# A nanobody interface with Sigma-70 region 4

The target was region 4 of Sigma-70 from Lachnospiraceae.

Target sequence: MEAFVEKGNLFLLYSGLLKEKQRQIYEYHILEDMSFTEIGLEMGITRQAAQAVFRKADEKLKFIEENLHLAEKWLSIRRCAEEIQNKARDAEIKALAGEIIHGI

Starting nanobody, numbered sequentially along the chain: QVQLVESGGGLVQPGGSLRLSCAASGFRFMLFFMYWVRQPPGKGLEWVSGIENSGGSTIYADSVEGRFTIIRDNDKKMVYLQMTSLKTEDTAVYYCAKGPHFYSLSRLSYEGQGTQVTVSS

Predicted complex (target, then binder):
Amino acid sequence: MEAFVEKGNLFLLYSGLLKEKQRQIYEYHILEDMSFTEIGLEMGITRQAAQAVFRKADEKLKFIEENLHLAEKWLSIRRCAEEIQNKARDAEIKALAGEIIHGI
Amino acid sequence: QVQLVESGGGLVQPGGSLRLSCAASGFRFMLFFMYWVRQPPGKGLEWVSGIENSGGSTIYADSVEGRFTIIRDNDKKMVYLQMTSLKTEDTAVYYCAKGPHFYSLSRLSYEGQGTQVTVSS
Repeated sequence: MEAFVEKGNLFLLYSGLLKEKQRQIYEYHILEDMSFTEIGLEMGITRQAAQAVFRKADEKLKFIEENLHLAEKWLSIRRCAEEIQNKARDAEIKALAGEIIHGI
Repeated sequence: QVQLVESGGGLVQPGGSLRLSCAASGFRFMLFFMYWVRQPPGKGLEWVSGIENSGGSTIYADSVEGRFTIIRDNDKKMVYLQMTSLKTEDTAVYYCAKGPHFYSLSRLSYEGQGTQVTVSS
């Protein structure tokens, strides 16, 4: 799994627990693939300041996951639901598995 | 500069086929589930189809199951909707949407202008 995918998964799950500036900078870098130089220009701050805020947000997301394990648990559930969807013959069972995977 | 650009709509007869395209840019495409939603004339948005970020799982609304196929190309950052056996009730503006890996369908993000599909005899 590429490093940005793991970070993206944590952000998409826990972003509501970050401070506004942390969330914005993390989103720009991880979800929108902006460099810290580009983020600095966008927000009127230095590249170094953007990077420092990012690192603090990154540490917070890792800390939350180390204690809650929600991303790990969801990926396990998703894998199981995908296997059910692939192996099941009943269309209704396949549809229920799809609803689990897509968060309905 | 997040962008989703839909294309491929048009006027077709009932029973016809059409292929919609969505070009994505400005975000890490492979992090997101992708969806097609539509807005029939005078009605609200309704979801049509979705595909997980790896392409391994798809989901369809009951009204289009068996007639529509969603496909994604992560290398080209493209999503397609292959529509067959079109009905007049499929007439709508079709939008491409992105959803987060978690809670995807309830948190869709729409960026494009949509593409008009009109099914009429």

All structures and outcomes described here were computed rather than measured, and real binding may differ.

## CDR1 and the target's N-terminal region

In step 1, R28L/F33S/F102W yielded a binder predicted to grip the target less firmly than the starting nanobody, which remained the working design. Binder Arg28 had formed a salt bridge with target Asp33 and hydrogen bonds to the backbone of target His29 and Ile30, none of which a leucine side chain can supply. Binder Phe33 had rested against target Arg78, Ile101 and His102, and binder Phe102 against target Asn9, Leu13 and Trp74. The variant could not be placed reliably on the target, and no single mutation could be blamed.

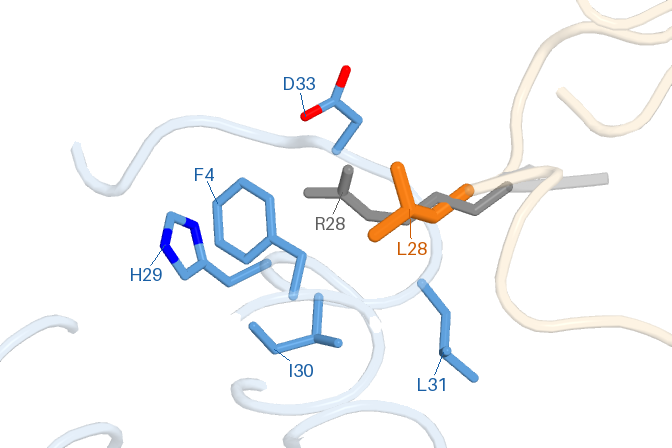
R28L, with the old side chain in gray, the new one in orange, and target Phe4, His29, Ile30, Leu31 and Asp33 in blue. The close-ups each come from a single predicted structure, whose polar contacts are dashed; the text counts only contacts that most of the models share.

The R28F/G50T/S57W variant of step 2, built from the same design, was predicted to be the weaker binder and was set aside. Besides losing arginine's charge, it enlarged binder Gly50, which had grazed target His102, and binder Ser57, which had hydrogen-bonded to target Gln85 and lain against target Ile101. Lost polar bonds and crowding were both plausible causes, but the new arrangement was too uncertain to tell.

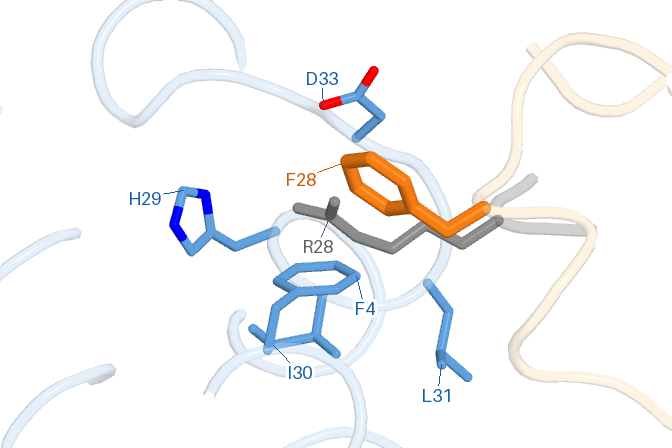
R28F beside target Phe4, His29, Ile30 and Asp33.

With L31F in step 3, predicted binding went down, so leucine stayed. Binder Leu31 had nestled among target Phe4, Val5, Gly8 and the target's own Leu31. No trustworthy placement emerged for phenylalanine. Since both side chains are hydrophobic, the likely difficulty was fitting a larger, rigid ring into a space that suited a branched chain.

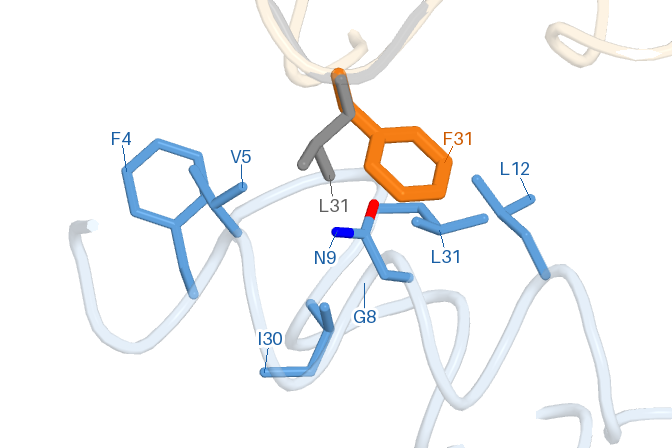
L31F laid onto the earlier design's pose, among target Phe4, Val5, Gly8 and Leu31.

Incorporating L31W/Y35R/Y103R in step 4 was expected to reduce affinity, and the set was dropped. It put a still larger ring at binder position 31 and removed binder Tyr35, a hydrogen-bond partner of target His102. Binder Tyr103 had only brushed target Leu13 and Gly103. The result agreed with a size limit at position 31, although three mutations and an uncertain complex could not establish one.

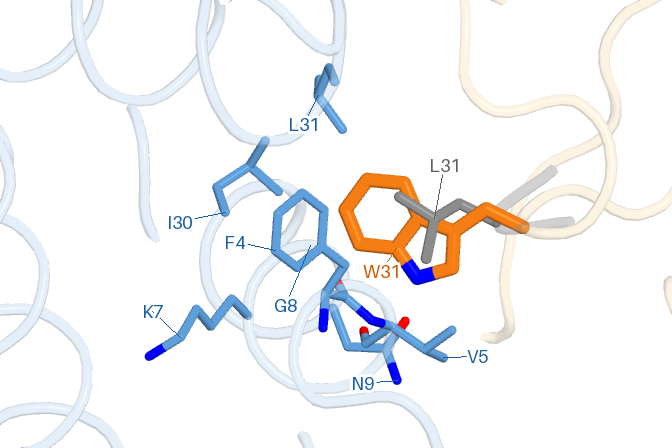
L31W among target Phe4, Val5, Gly8, Ile30 and Leu31.

## Binder position 52 and target Arg78

In step 5, the predicted effect of E52D on binding was positive, and this variant became the working design. Binder Glu52 had formed a salt bridge with target Arg78 while lying near the like charge of target Glu82. Asp52 kept both relationships, so the contacts alone did not explain the gain. Aspartate is one methylene shorter and has fewer rotations to give up on binding, and it may have struck a better balance between attraction and repulsion.

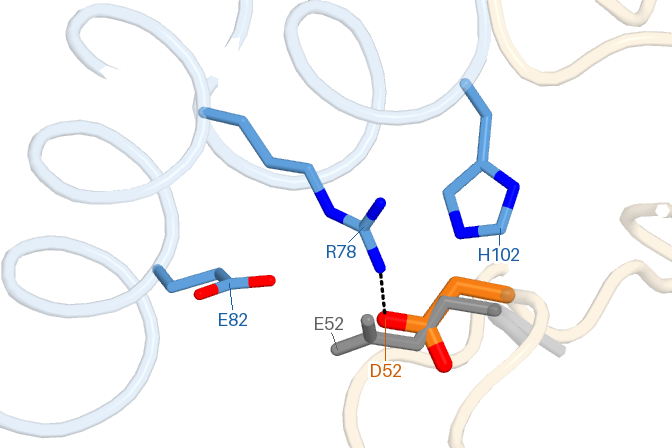
E52D with target Arg78, Glu82 and His102.

## Binder positions 28 and 103

In step 6, R28Y made the binder far inferior to the working design in predicted binding and was rejected. Binder Arg28 had lain against target Phe4, Ile30, Leu31 and Asp33, pairing with the aspartate's charge and hydrogen-bonding to the nearby target backbone. Tyrosine offers packing surface, but it is uncharged and carries its one hydroxyl at the tip of a rigid ring. It probably could not reproduce that network, and its location on the target was unresolved.

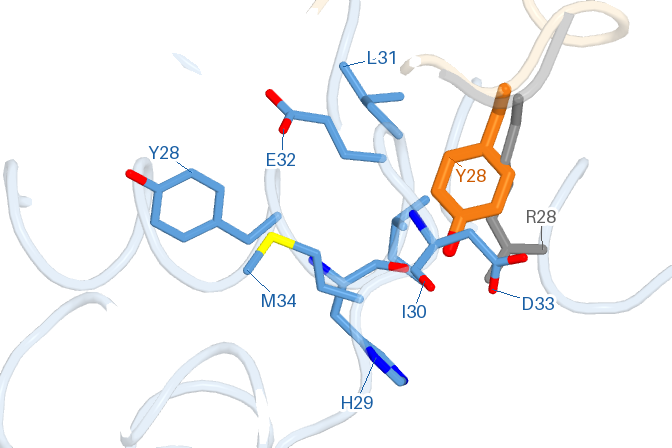
R28Y laid onto the earlier design's pose, near target His29, Ile30, Leu31, Glu32 and Asp33.

Step 7, R28M, yielded a binder modelled to hold the target far less firmly, so Arg28 was retained. Methionine resembles the long, flexible stem of arginine but lacks its charged, hydrogen-bonding head. No dependable complex was obtained, which suggested that nonpolar contact near target Phe4 was not enough without polar bonds to this part of the target.

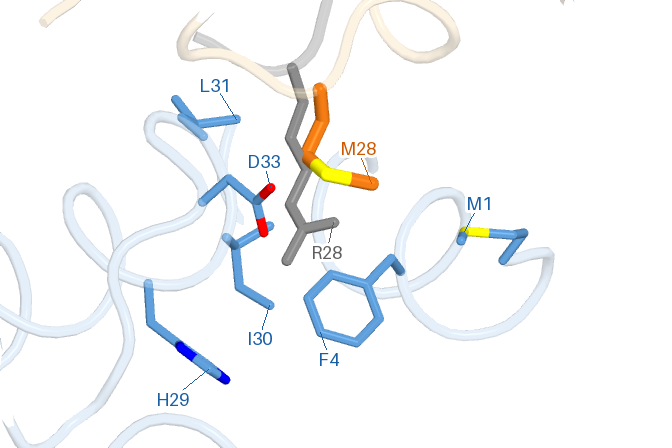
R28M near target Met1, Phe4, Ile30 and Asp33.

The Y103P variant, built from the working design in step 8, was predicted to be much the weaker binder and was discarded. Binder Tyr103, in CDR3, had made only glancing contact with target His102 and Gly103, so lost side-chain contacts did not explain so large a drop. Proline restricts the backbone and removes its amide hydrogen. It may have distorted the loop beside binder Phe102, though the modelled complex was too uncertain to show this.

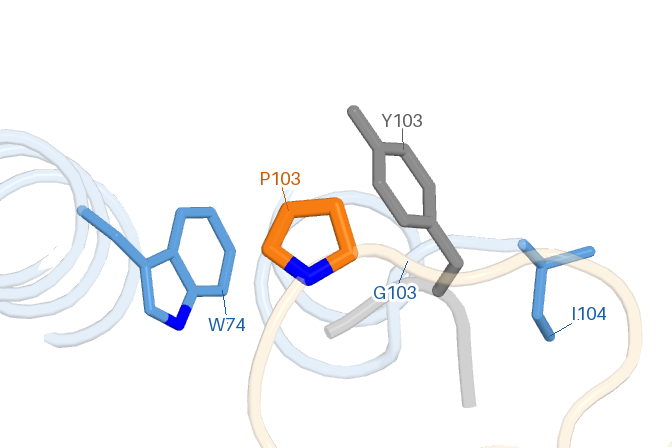
Y103P with target Trp74, Gly103 and Ile104.

With Y103R in step 9, computed binding fell sharply, and the working design was unchanged. Again there was no reliable bound arrangement, and little direct contact had been available to lose. Arginine does not lock the backbone as proline does, but a long, positively charged side chain may have been hard to accommodate here. A lightly contacting position was evidently not free to take any residue.

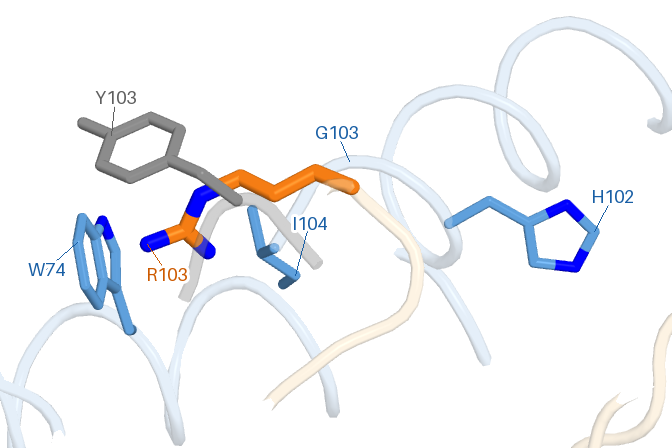
Y103R with target Trp74, His102, Gly103 and Ile104.

Incorporating R28T/D52S/L105P in step 10 was expected to reduce affinity greatly, and none of the three was kept. The set removed the binder's half of two salt bridges, from Arg28 to target Asp33 and from Asp52 to target Arg78. Binder Leu105 had also shared a backbone hydrogen bond with target His102, which proline could disrupt. Any of these might have explained why the variant found no convincing position on the target.

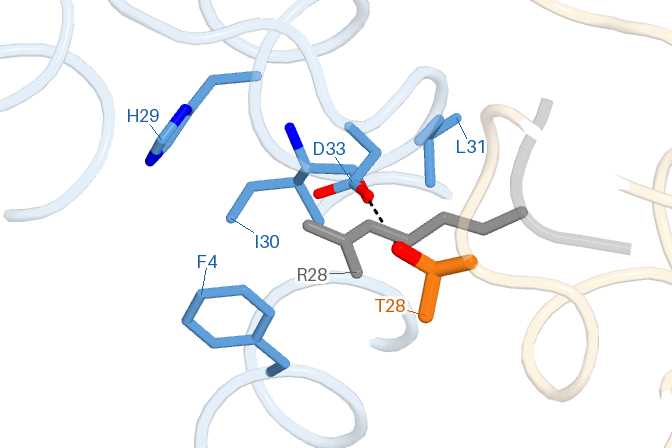
R28T beside target Phe4, His29, Ile30 and Asp33.

## CDR2 and the target's C-terminal helices

In step 11, the computed effect of I51N/S57R on binding was strongly negative, and the pair was dropped. Binder Ile51 had scarcely reached target His102, whereas binder Ser57 had hydrogen-bonded to target Gln85 and His102 and sat against target Ile101. The new contacts could not be determined. Arginine may have been too large for the serine's site, or polar asparagine may have unsettled the nanobody's own packing.

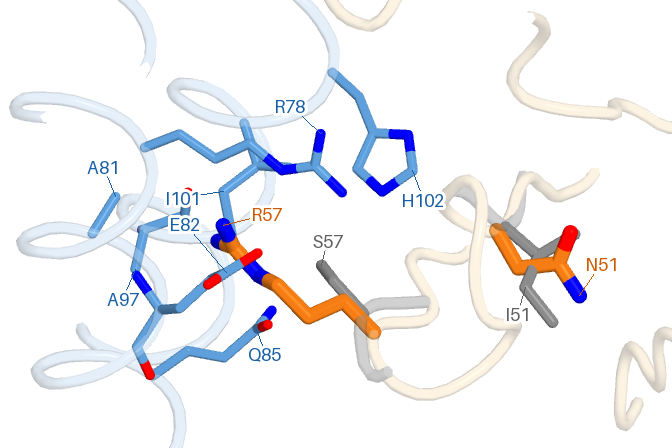
I51N/S57R laid onto the earlier design's pose, with target Arg78, Glu82, Gln85, Ile101 and His102.

In step 12, S54Y/I59H/S104N left the binder far inferior in predicted binding, so the working design stood. Binder Ser54 had been at the fringe of target Arg78, binder Ile59 had covered target Gly98 and His102, and binder Ser104 had bonded to that histidine backbone to backbone. Two small residues grew and a hydrophobic one became more polar. Their effects could not be separated, and the variant had no credible bound structure.

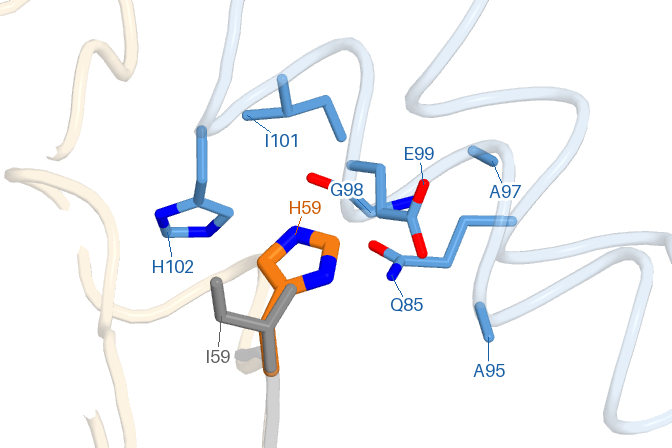
I59H laid onto the earlier design's pose, near target Gly98, Glu99, Ile101 and His102.

Step 13, S57Y, yielded a binder predicted to grip much less firmly, and serine was kept. The short side chain of binder Ser57 had allowed close hydrogen bonding to target Gln85 and His102. Tyrosine also has a hydroxyl, but holds it much farther from the backbone. Although its placement was uncertain, this single mutation suggested a site with little room, consistent with the tryptophan and arginine tried there in combinations.

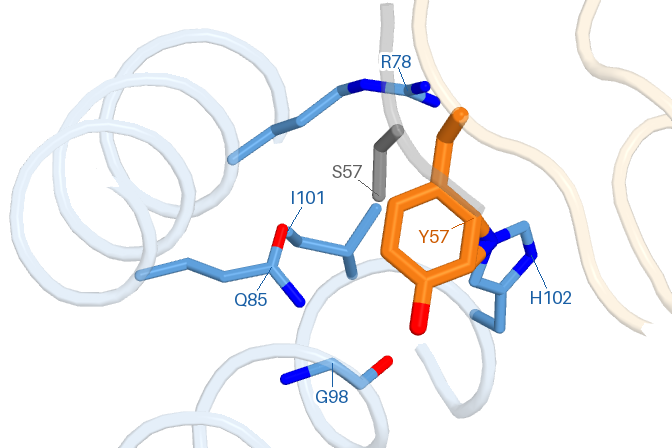
S57Y with target Arg78, Gln85, Ile101 and His102.

The G26F/N53E variant of step 14 was predicted to be the stronger binder and became the working design. Binder Asn53 had hydrogen-bonded to target Arg78, and Glu53 turned that contact into a salt bridge, adding a second acidic residue beside binder Asp52. Binder position 26 only skimmed target Glu32, whether as glycine or phenylalanine. The new charge pair was therefore the likelier source of the gain, but neither mutation was tested alone.

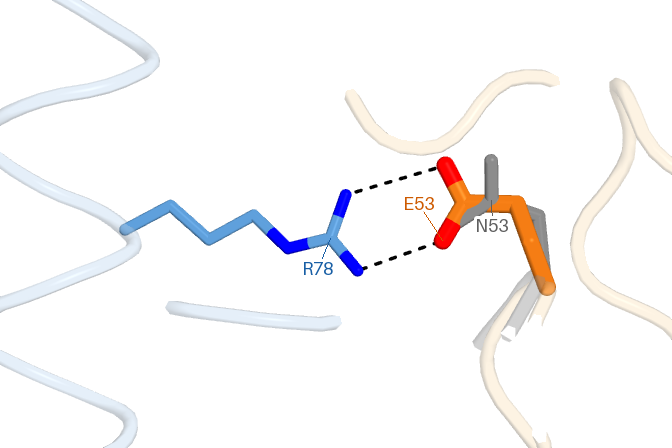
N53E with target Arg78.

## Backbone contacts of CDR3 and CDR1

With S104G in step 15, predicted binding stayed about the same, and the mutation was not adopted. Binder Ser104 had lightly touched target Gly103, while Gly104 lightly touched target His102. Elsewhere, binder His101 gained a hydrogen bond to target Trp74, binder Phe102 reached target Ala71, and binder Tyr103 bonded to the backbone of target Leu13. These additions brought no clear benefit, perhaps because a more flexible loop costs more to order.

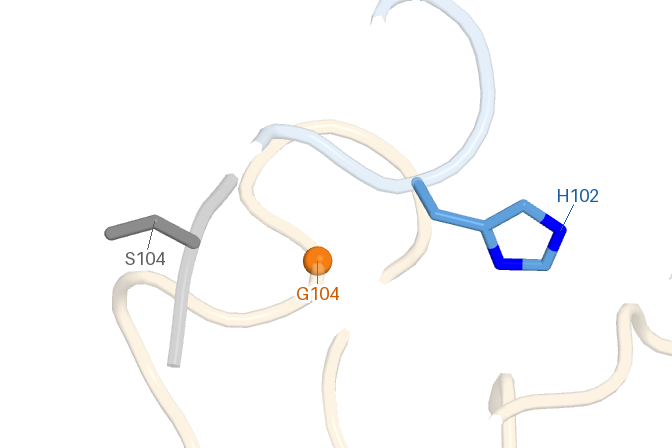
S104G near target His102, with the old binder laid onto the new pose.

Incorporating R28S in step 16 was expected to lower affinity, so arginine stayed. Binder Ser28 preserved the packing against target Phe4 and Leu31, the hydrogen bond to the backbone of target Ile30, and the main-chain bond with target Leu31. What it lost was the packing and salt bridge with target Asp33, pointing to that pairing as arginine's advantage. The surviving hydrogen bonds may explain why the drop was milder than with tyrosine or methionine, although those were made on an earlier working design.

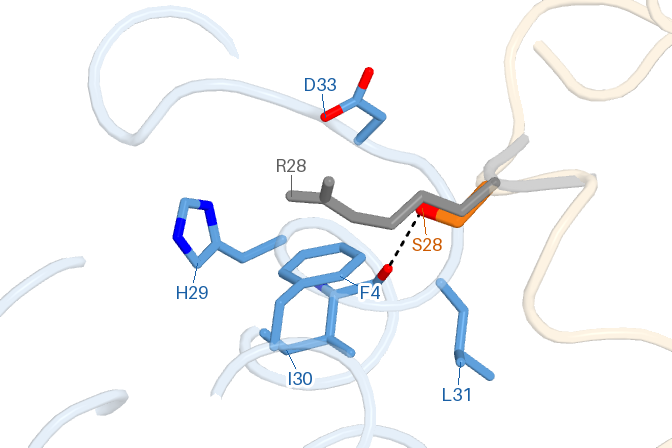
R28S beside target Phe4, Ile30, Leu31 and Asp33.

In step 17, the predicted effect of T58P/Y103G/S104G on binding was strongly positive, and all three mutations were carried forward. Binder Thr58 had grazed target Gln85 and His102, whereas Pro58 made no consistent contact. Binder position 103 remained marginal, but binder Gly104 now formed a backbone hydrogen bond with target His102. Binder Leu31 gained contact with target Gly8 and Ile30, and binder Phe102 with target Ala71, while binder Ser57 lost a hydrogen bond to target His102.

Because S104G alone had been neutral, the gain appeared to need at least one of its companions. Adjacent glycines may have let CDR3 settle more closely against the target, but a contribution from Pro58 could not be excluded.

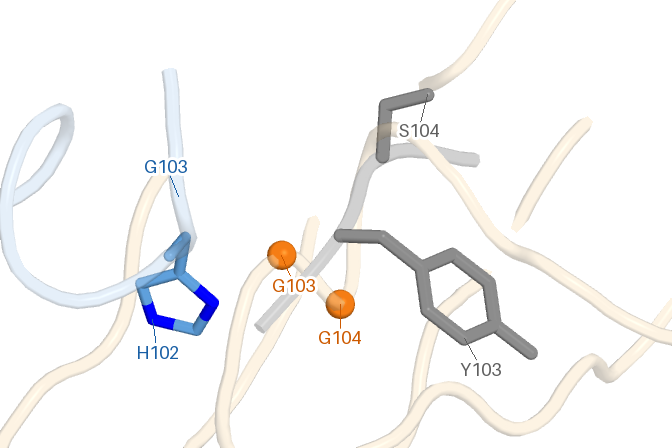
Y103G/S104G with target His102 and Gly103.

## The whole interface

The best design of the series carried G26F/E52D/N53E/T58P/Y103G/S104G. It was predicted to bind far better than the starting nanobody, with a confidently modelled interface.

Its sequence: QVQLVESGGGLVQPGGSLRLSCAASFFRFMLFFMYWVRQPPGKGLEWVSGIDESGGSPIYADSVEGRFTIIRDNDKKMVYLQMTSLKTEDTAVYYCAKGPHFGGLSRLSYEGQGTQVTVSS

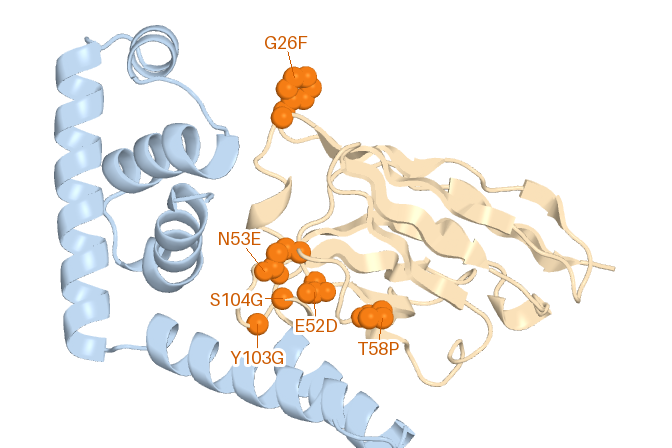
The whole final complex, with the target in pale blue, the binder in pale orange, and side chains that differ from the start as orange spheres.

The predictions favored complementary charges at two sites. One was arginine at binder position 28, pairing with target Asp33 and bonding to the neighboring backbone. The other was acidic residues facing target Arg78, with aspartate preferred to glutamate at binder position 52 and glutamate probably helping at 53.

Hydrophobic and aromatic residues carried much of the remaining modelled interface. Binder Leu31 fitted the patch around target Phe4 and Val5, binder Phe32 and Pro100 met target Leu12, and binder Phe102 lay among target Asn9, Leu13, Ala71, Trp74 and Leu75. Target His102 was surrounded by binder Phe33, Tyr35, Ile59 and Leu105, with hydrogen bonds from Tyr35 and from the binder backbone at 57, 104 and 105. Near it, the predictions favored a small polar residue at binder position 57 and, in combination with Pro58, glycines at 103 and 104.

The binder changes to avoid, by these predictions, were an uncharged residue at 28, an aromatic ring at 31, a bulky side chain at 57, and proline or arginine at 103.